Interviewer: What surface does the binder cover on this target, an Rrf2 family transcriptional regulator from unclassified Candidatus Bipolaricaulota? Here are the sequences.

The target, possibly one domain of the protein: MWITRESGLGLLALVVLAREGRASAERIAEEYGLSAPFLRQIMGQARRAGLVESRPGRGGGYTLTRSAKEISVAQALEAFGGKPTSVACLAGVDCPLAEDCPTRPLWEWLEERIAKWLSELSLEDLAENRL

The starting minibinder, 94 residues long: SLEEILKAHPNAEDMDDDDLNRAWQAIVDNFGDDNIFADWDDDKDTFVVTVNNGKESYSLTREEVIELVEVAKSKDASKALIEKYVAEKKAAAQ

Folding the sequences together gives this model.
């Protein structure tokens, strides 16, 4: 699934960093009414994906590792477990209809277009409201 | 990297909080476990570990983090030690 609770909130957190340059998990959690431990998990996933870096202490928090225009929305969503697949059979889950599924071509057609659209948008586009 | 930080500071006791935070984050990252994250709590000025899919977090002292860095040569030993600290913090909260 492209959008989950984690990938949606992760994308939001990265857009906050794009707009403000630096933010702590505590401040984002407070501003959006979220749990700080959950935001730390989100930022930990982003850090392991190479999208953010953390700094402890005064003036700490998180920053993006590169320009917001260099990070696509697709890359951001994938860092939080978002996948460009809408059905289990395209994600490699066993499907009894596998090769003969009459609806699989629809899902492949849809996923290709969604992946293209999300890859063409950057965090900077979202931060500056350019949709 | 963890290896570079350890070469610059052979004793974890001599690391500042920034170096300690980088070191223990690298150690926890090496566990390969997406349900545990090492971080810093800006409000409390403490090290913090987040577990259970972001549902729980526990503060660690500088001394506890130093111990984790000192045992870092064994992935299993450092994971066991942090699990011990989490269990102790959880029990103390009850």
């Amino acid at each position: 699934m492209w959008i989950t609770r984690e990938s949606g909130l992760g994308l939001l957190a990265l857009v906050v960093l794009a707009r403000e340059g630096r933010a702590s998990a505590e401040r984002i959690a407070e501003e959006y009414g979220l749990s700080a431990p959950f935001l730390r998990q989100i930022m930990g996933q982003a850090r392991r994906a190479g999208l953010v870096e953390s700094r402890p202490g005064r003036g700490g928090g998180y920053t993006l590792t590169r320009s917001a225009k260099e990070i696509s929305v697709a890359q951001a969503l994938e860092a939080f477990g978002g996948k460009p697949t809408s059905v289990a059979c395209l994600a490699g889950v066993d499907c009894p209809l596998a090769e003969d599924c009459p609806t699989r071509p629809l899902w492949e057609w849809l996923e290709e277009r969604i992946a293209k659209w999300l890859s063409e948008l950057s965090l900077e586009d979202l931060a500056e409201n350019r949709l | 990297s963890l290896e570079e930080i350890l070469k610059a500071h052979p004793n974890a006791e001599d690391m500042d909080d920034d170096d300690l935070n980088r070191a223990w984050q690298a150690i926890v990252d090496n566990f390969g476990d997406d349900n545990i994250f090492a971080d810093w709590d800006d409000d409390k000025d403490t090290f913090v570990v987040t577990v259970n899919n972001g549902k729980e977090s526990y503060s660690l002292t500088r001394e506890e983090v130093i111990e984790l860095v000192e045992v870092a040569k064994s992935k299993d030993a450092s994971k066991a030690l942090i699990e011990k600290y989490v269990a102790e913090k959880k029990a103390a909260a009850q």

Designer: It covers a helical face carrying the target's R40, Q41, R47 and R48, along with neighboring strand and loop residues, including S54, P56 and Y62. The binder meets them mainly with its second helix, its strands and the connecting loops. Every structure and outcome here is computed, and none is measured.

Interviewer: Take the first candidate. What does Q25E do, in the binder's second helix?

Designer: It is predicted to weaken binding greatly. Q25 rests against the target's R47 and hydrogen-bonds to S54. Glutamate looks like a natural partner for arginine, yet the candidate has no reliable placement on the target, and the old contacts don't explain why. The starting sequence remains the working design.

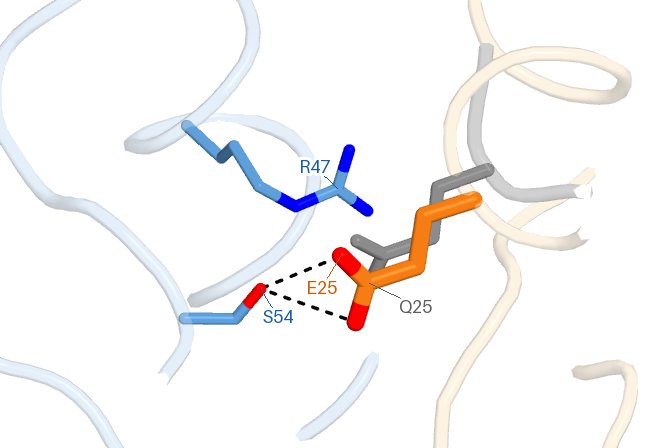
Q25E beside the target's R47 and S54, with the old side chain gray, the new one orange and target residues blue. These views use one predicted model apiece and draw its polar contacts as dashes; the text counts only contacts that most of the models share.

Interviewer: What about N53H+G54L, in a binder loop?

Designer: The pair is predicted to destabilize the complex severely, leaving its arrangement uncertain. N53 only grazes the target's Q41, but G54 uses its backbone to hydrogen-bond with Q41 and with the backbone of F38. Larger side chains may disturb that close approach, though this candidate cannot separate the two mutations.

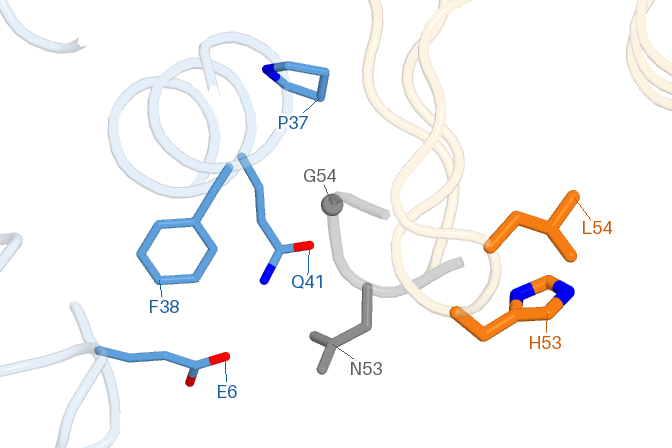
N53H+G54L overlaid on the working design's pose, near the target's P37, F38 and Q41.

Interviewer: And G54L alone?

Designer: That is also predicted to weaken binding sharply, with no dependable pose, so the histidine isn't needed for the loss. Glycine fits tight spaces and allows backbone angles that other residues resist. Leucine probably crowds the target or reshapes the loop that makes those hydrogen bonds.

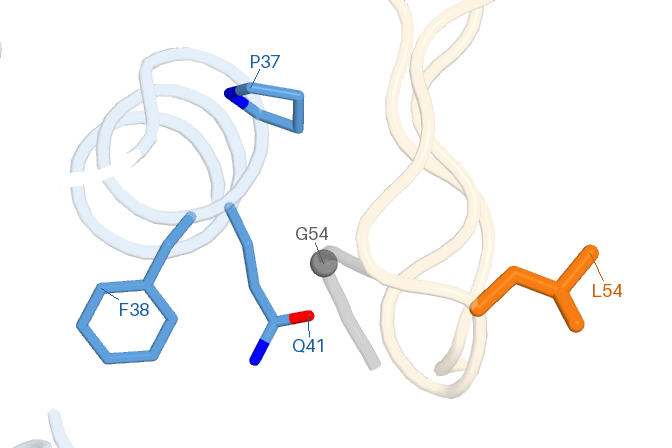
G54L overlaid on the working design's pose, with the target's P37, F38 and Q41.

Interviewer: How does D29Y+W40Q fare?

Designer: It is predicted to destabilize the complex greatly. D29, in the binder's second helix, forms salt bridges with the target's R47 and R48, while W40, in its first strand, lies against P56. The candidate gives up both a negative charge and a broad ring. Either could matter, and its position on the target is unresolved.

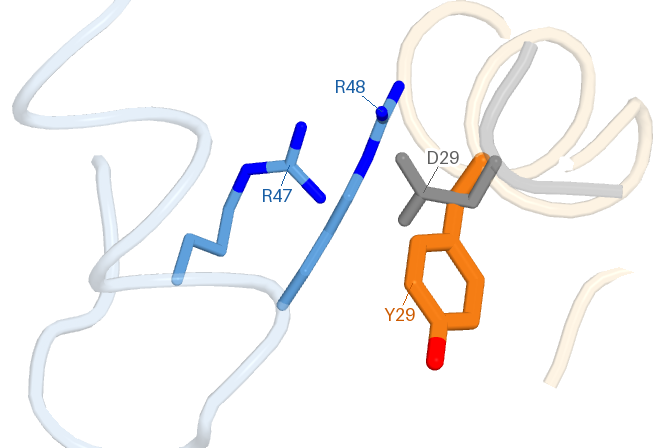
D29Y overlaid on the working design's pose, facing the target's R47 and R48.

Interviewer: What happens with W40L?

Designer: Binding is predicted to weaken, though less drastically. Leucine is still hydrophobic, but it lacks the flat aromatic face that tryptophan offers the target's P56. Aromatic rings often stack well on proline, so shape may count here. That is an inference, since the leucine's contacts are uncertain.

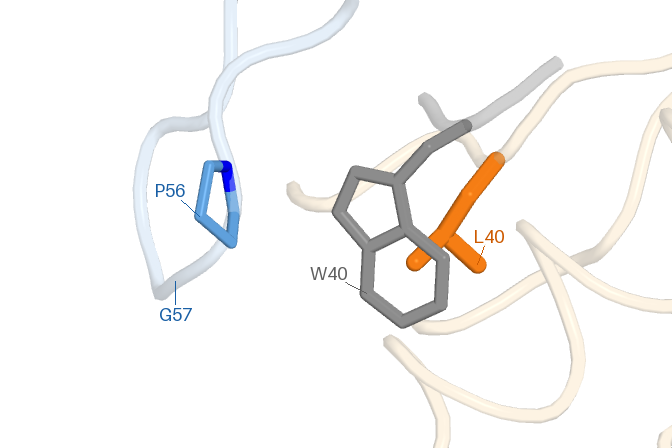
W40L next to the target's P56 and G57.

Interviewer: And F37K, in the same binder strand?

Designer: It is predicted to destabilize the complex heavily, and no trustworthy pose emerges. F37 lies along the target's helix, touching Q41, G44, Q45 and R48. Because G44 has no side chain, it leaves room for a ring. Lysine would probably fill that space poorly while bringing positive charge toward R48.

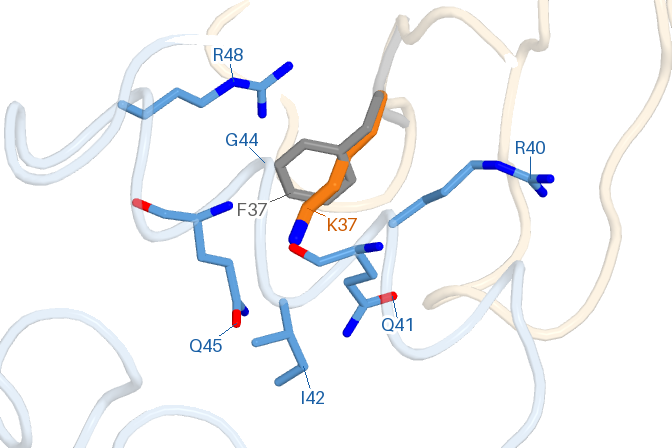
F37K overlaid on the working design's pose, with the target's Q41, G44, Q45 and R48.

Interviewer: What do you get from A38V+D42K?

Designer: Together they are predicted to weaken binding a great deal. The binder's A38, in the first strand, just brushes the target's R47, and D42, in the following loop, lightly touches S24, E26, G57 and G60. Valine adds bulk and lysine reverses a charge, but with such faint contacts and no clear new pose, the cause stays open.

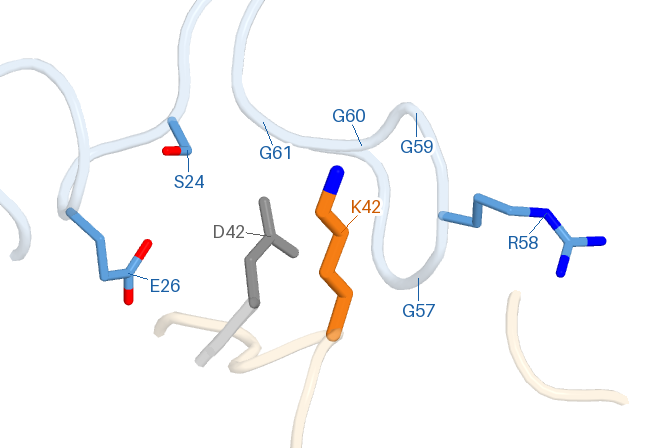
D42K overlaid on the working design's pose, near the target's S24, E26, G57 and G60.

Interviewer: How about Q25R+D34Y?

Designer: The complex is predicted to be strongly destabilized, and its geometry is doubtful. Arginine at binder position 25 would face the target's R47, while tyrosine removes a loop aspartate at the edge of R48. Both make the binder less negative beside two arginines, which is a plausible reason, but neither is tested alone.

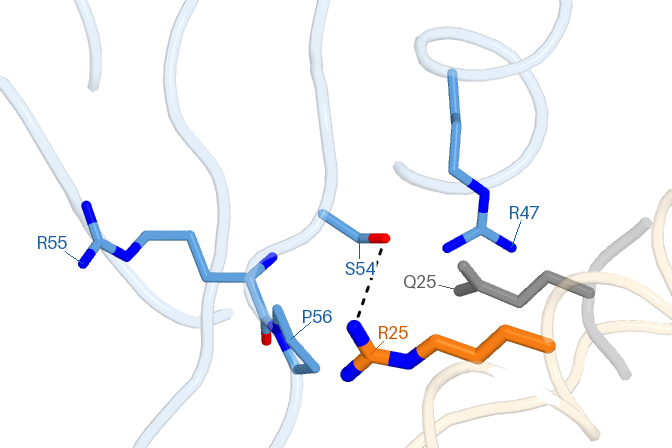
Q25R near the target's R47, S54, R55 and P56.

Interviewer: What does Q25F do?

Designer: It is predicted to weaken binding markedly, again without a convincing pose. Phenylalanine might lean on the target's R47, but its ring cannot replace glutamine's hydrogen bond to S54. That can't be the whole story at this position, since glutamate can accept a hydrogen bond and also fares badly.

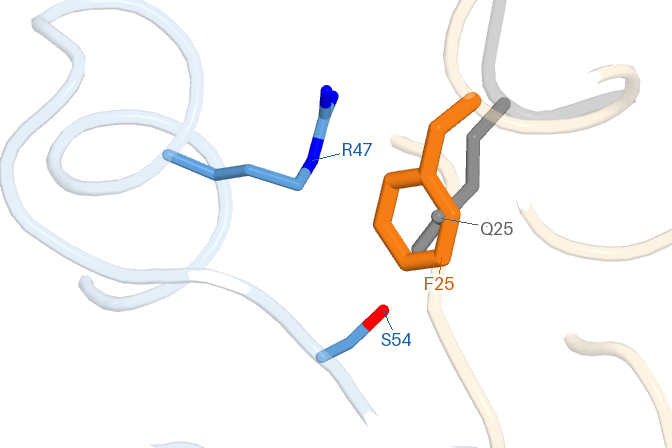
Q25F beside the target's R47 and S54.

Interviewer: And F37S+G54F?

Designer: This combination is predicted to destabilize the complex greatly, with no settled placement. Serine removes the binder's ring from the target's G44 and Q45, and phenylalanine adds bulk where the loop meets F38 and Q41. The result agrees with the single mutations at both positions, though each one's share is unknown.

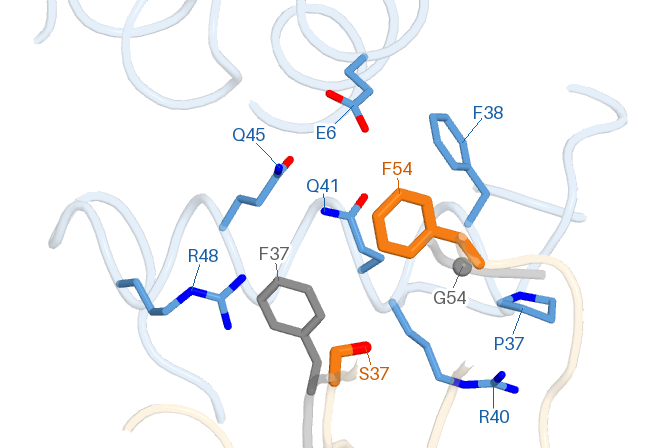
F37S+G54F with the target's F38, Q41, Q45 and R48.

Interviewer: What comes of D29N?

Designer: It is predicted to weaken binding sharply. Asparagine is nearly the same size as aspartate, but it is neutral and cannot form the salt bridges with the target's R47 and R48. The new pose is unreliable, yet so modest a swap suggests that the charge itself matters. The working design is still the starting one.

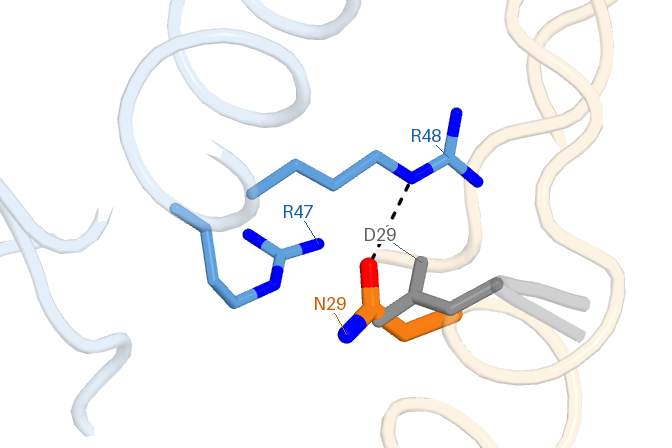
D29N facing the target's R47 and R48.

Interviewer: What about Q25E+D42Y?

Designer: The pair is predicted to strengthen binding greatly, and it becomes the working design. Where D42 only skims the surface, Y42 nestles against the target's S24, E26, R55, P56, G60, G61 and Y62. It hydrogen-bonds to the backbone of R55, and its own backbone bonds to E26. E25 keeps glutamine's contacts with R47 and S54 and adds a salt bridge to R47. Elsewhere, the binder's N21 gains a hydrogen bond to S54, while V48 loses contact with R40.

Interviewer: How does that fit with Q25E alone?

Designer: The difference between those two candidates is D42Y. The tyrosine may anchor the binder well enough for the salt bridge to form, and it also removes a negative charge near the target's E26. D42Y is never tried alone, so whether E25 helps remains unknown.

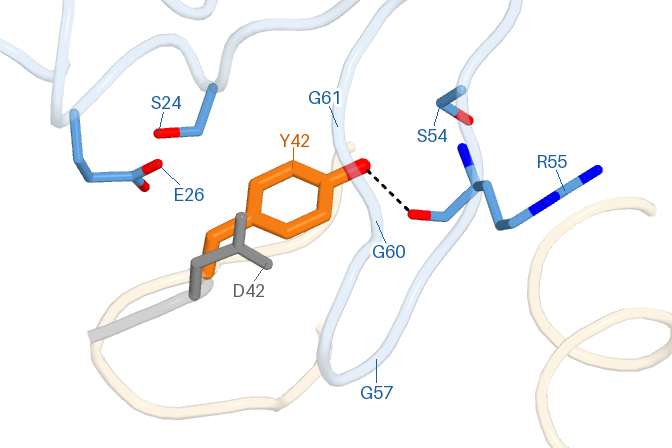
D42Y with the target's S24, E26, R55, G60 and G61.

Interviewer: On that background, what does N21F do in the binder's second helix?

Designer: It is predicted to stabilize the complex, and it is carried forward. N21 hydrogen-bonds to the target's S54 and touches P56, whereas F21 lies against both. Covering that patch with a ring seems to outweigh the lost bond. Other contacts shift too: the binder's R22 bonds to the backbone of S54, D39 rests on Y62 and V48 returns to R40, while D18 leaves P56 and Y42 leaves Y62.

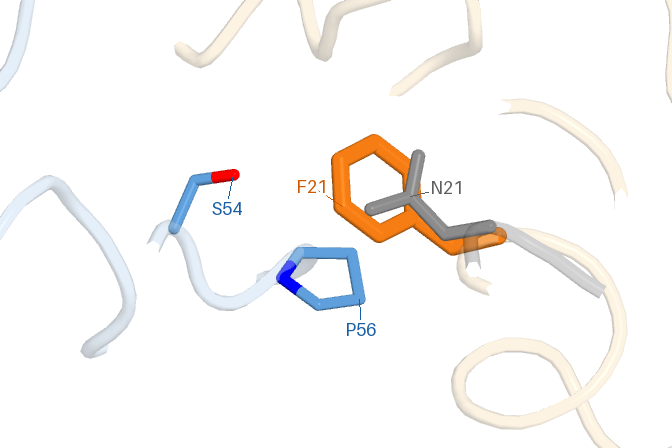
N21F beside the target's S54 and P56.

Interviewer: And S59A, in the binder's third strand?

Designer: Predicted binding is essentially unchanged. Neither serine nor alanine makes a lasting contact with the target, so the hydroxyl appears to do little for the interface. The working design keeps S59.

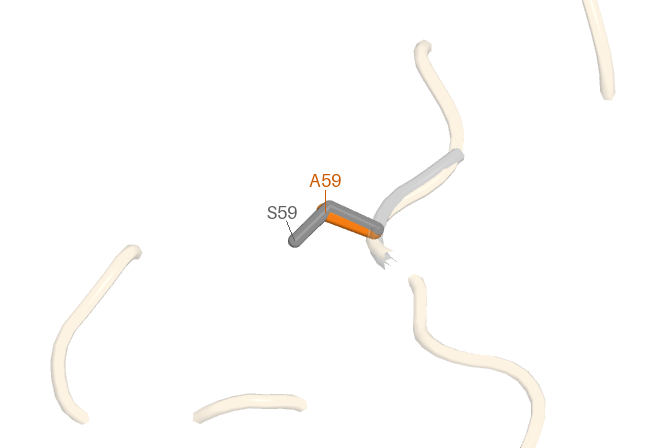
S59A, with no target residue close enough to be drawn.

Interviewer: How does N53K fare?

Designer: It is predicted to leave the complex about as stable as before, and it isn't kept. Lysine, like asparagine, only grazes the target's F38 and Q41. This binder loop position probably has room for a long, charged side chain without offering it a useful partner.

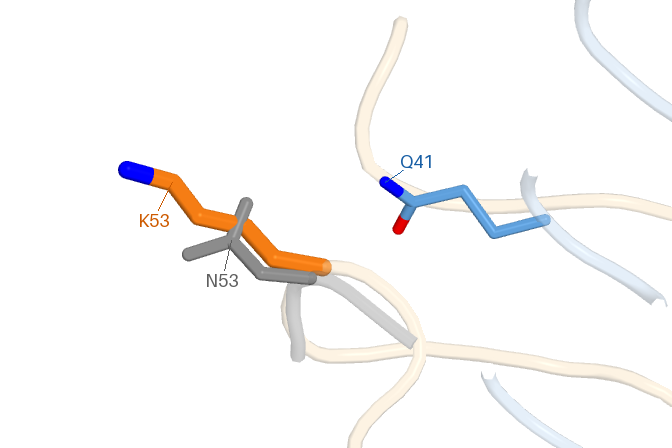
N53K near the target's Q41.

Interviewer: What happens with F21D+T61V?

Designer: Binding is predicted to weaken greatly, and the pose becomes uncertain. Aspartate puts a small, charged group where the binder's ring covers the target's S54 and P56. T61 sits in a binder loop with no persistent target contact. That makes F21D the likelier cause, although valine could affect the binder's own fold.

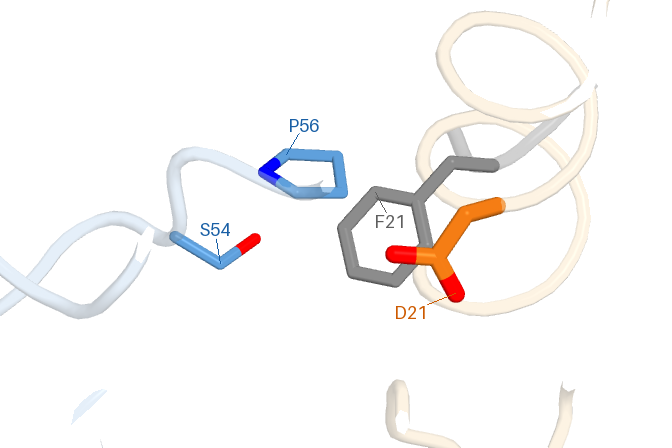
F21D next to the target's S54 and P56.

Interviewer: And D34H+Y42F?

Designer: They are predicted to destabilize the complex. F42 touches the same target residues as Y42 and keeps its backbone bond to E26, but the hydrogen bonds to the backbones of R55 and G61 disappear, pointing to a role for tyrosine's hydroxyl. H34, like D34, hardly reaches R48, but it removes a negative charge nearby and may share in the loss.

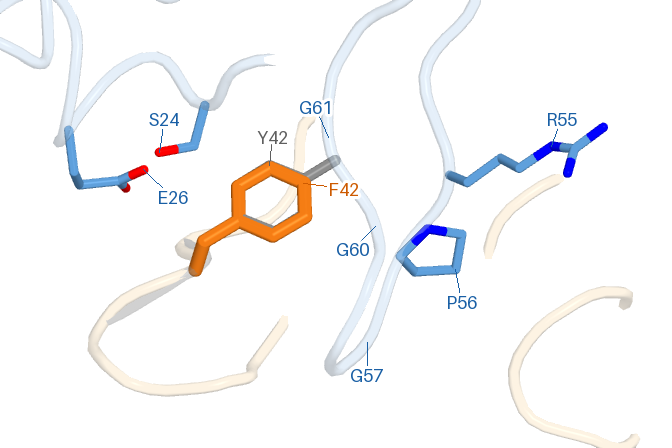
Y42F among the target's S24, E26, R55, P56, G60 and G61.

Interviewer: What does D45A do, in the binder's second strand?

Designer: It is predicted to weaken binding greatly. D45 only brushes the target's G57 and R58, and alanine makes no regular contact. So small a change in contacts doesn't explain the result. The aspartate might attract R58 from a distance or support the neighboring binder loop.

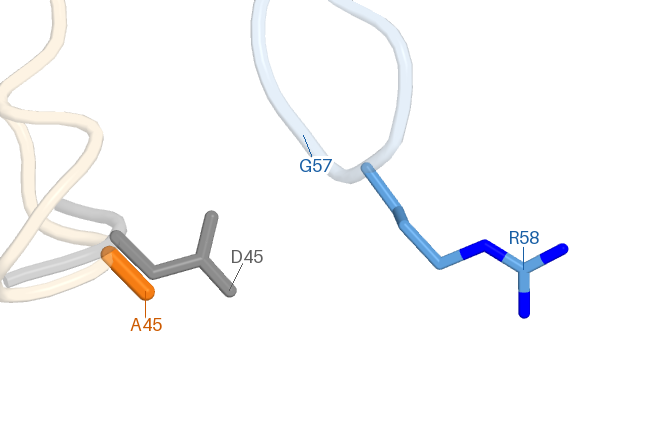
D45A near the target's G57 and R58.

Interviewer: Which design comes out best overall?

Designer: The one carrying N21F+Q25E+D42Y. It is predicted to bind far more strongly than the start, with a confidently modelled interface.

Its sequence is: SLEEILKAHPNAEDMDDDDLFRAWEAIVDNFGDDNIFADWDYDKDTFVVTVNNGKESYSLTREEVIELVEVAKSKDASKALIEKYVAEKKAAAQ

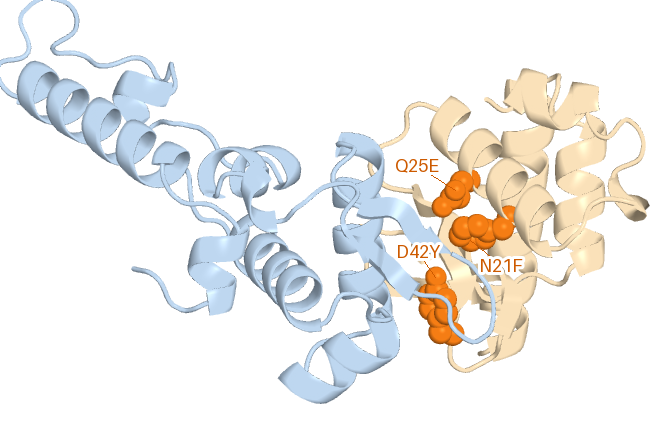
The final complex, with the target pale blue, the binder pale orange and side chains that differ from the start as orange spheres.

Interviewer: So what does this target want from a binder?

Designer: The predictions favor aromatic rings at several binder positions: F37 over the target's G44, F21 and W40 against P56, and Y42 between E26 and the stretch from R55 to G61. Tyrosine looks preferable there, since it can also hydrogen-bond to the target's backbone.

They also favor negative charge facing the target's arginines. The clearest case is the binder's D29 against R47 and R48, and D45 near R58 is worth keeping despite its faint contacts. E25 pairs with R47, but it is favored only in designs that also carry Y42. Position 54 is best left as glycine, with its backbone close to the target's F38 and Q41.

The predictions argue against bulk at binder position 54, neutralizing D29 or D45, phenylalanine at 25, and replacing the interface rings with small or charged side chains. Positions 53 and 59 accept lysine and alanine respectively, with no predicted gain in binding.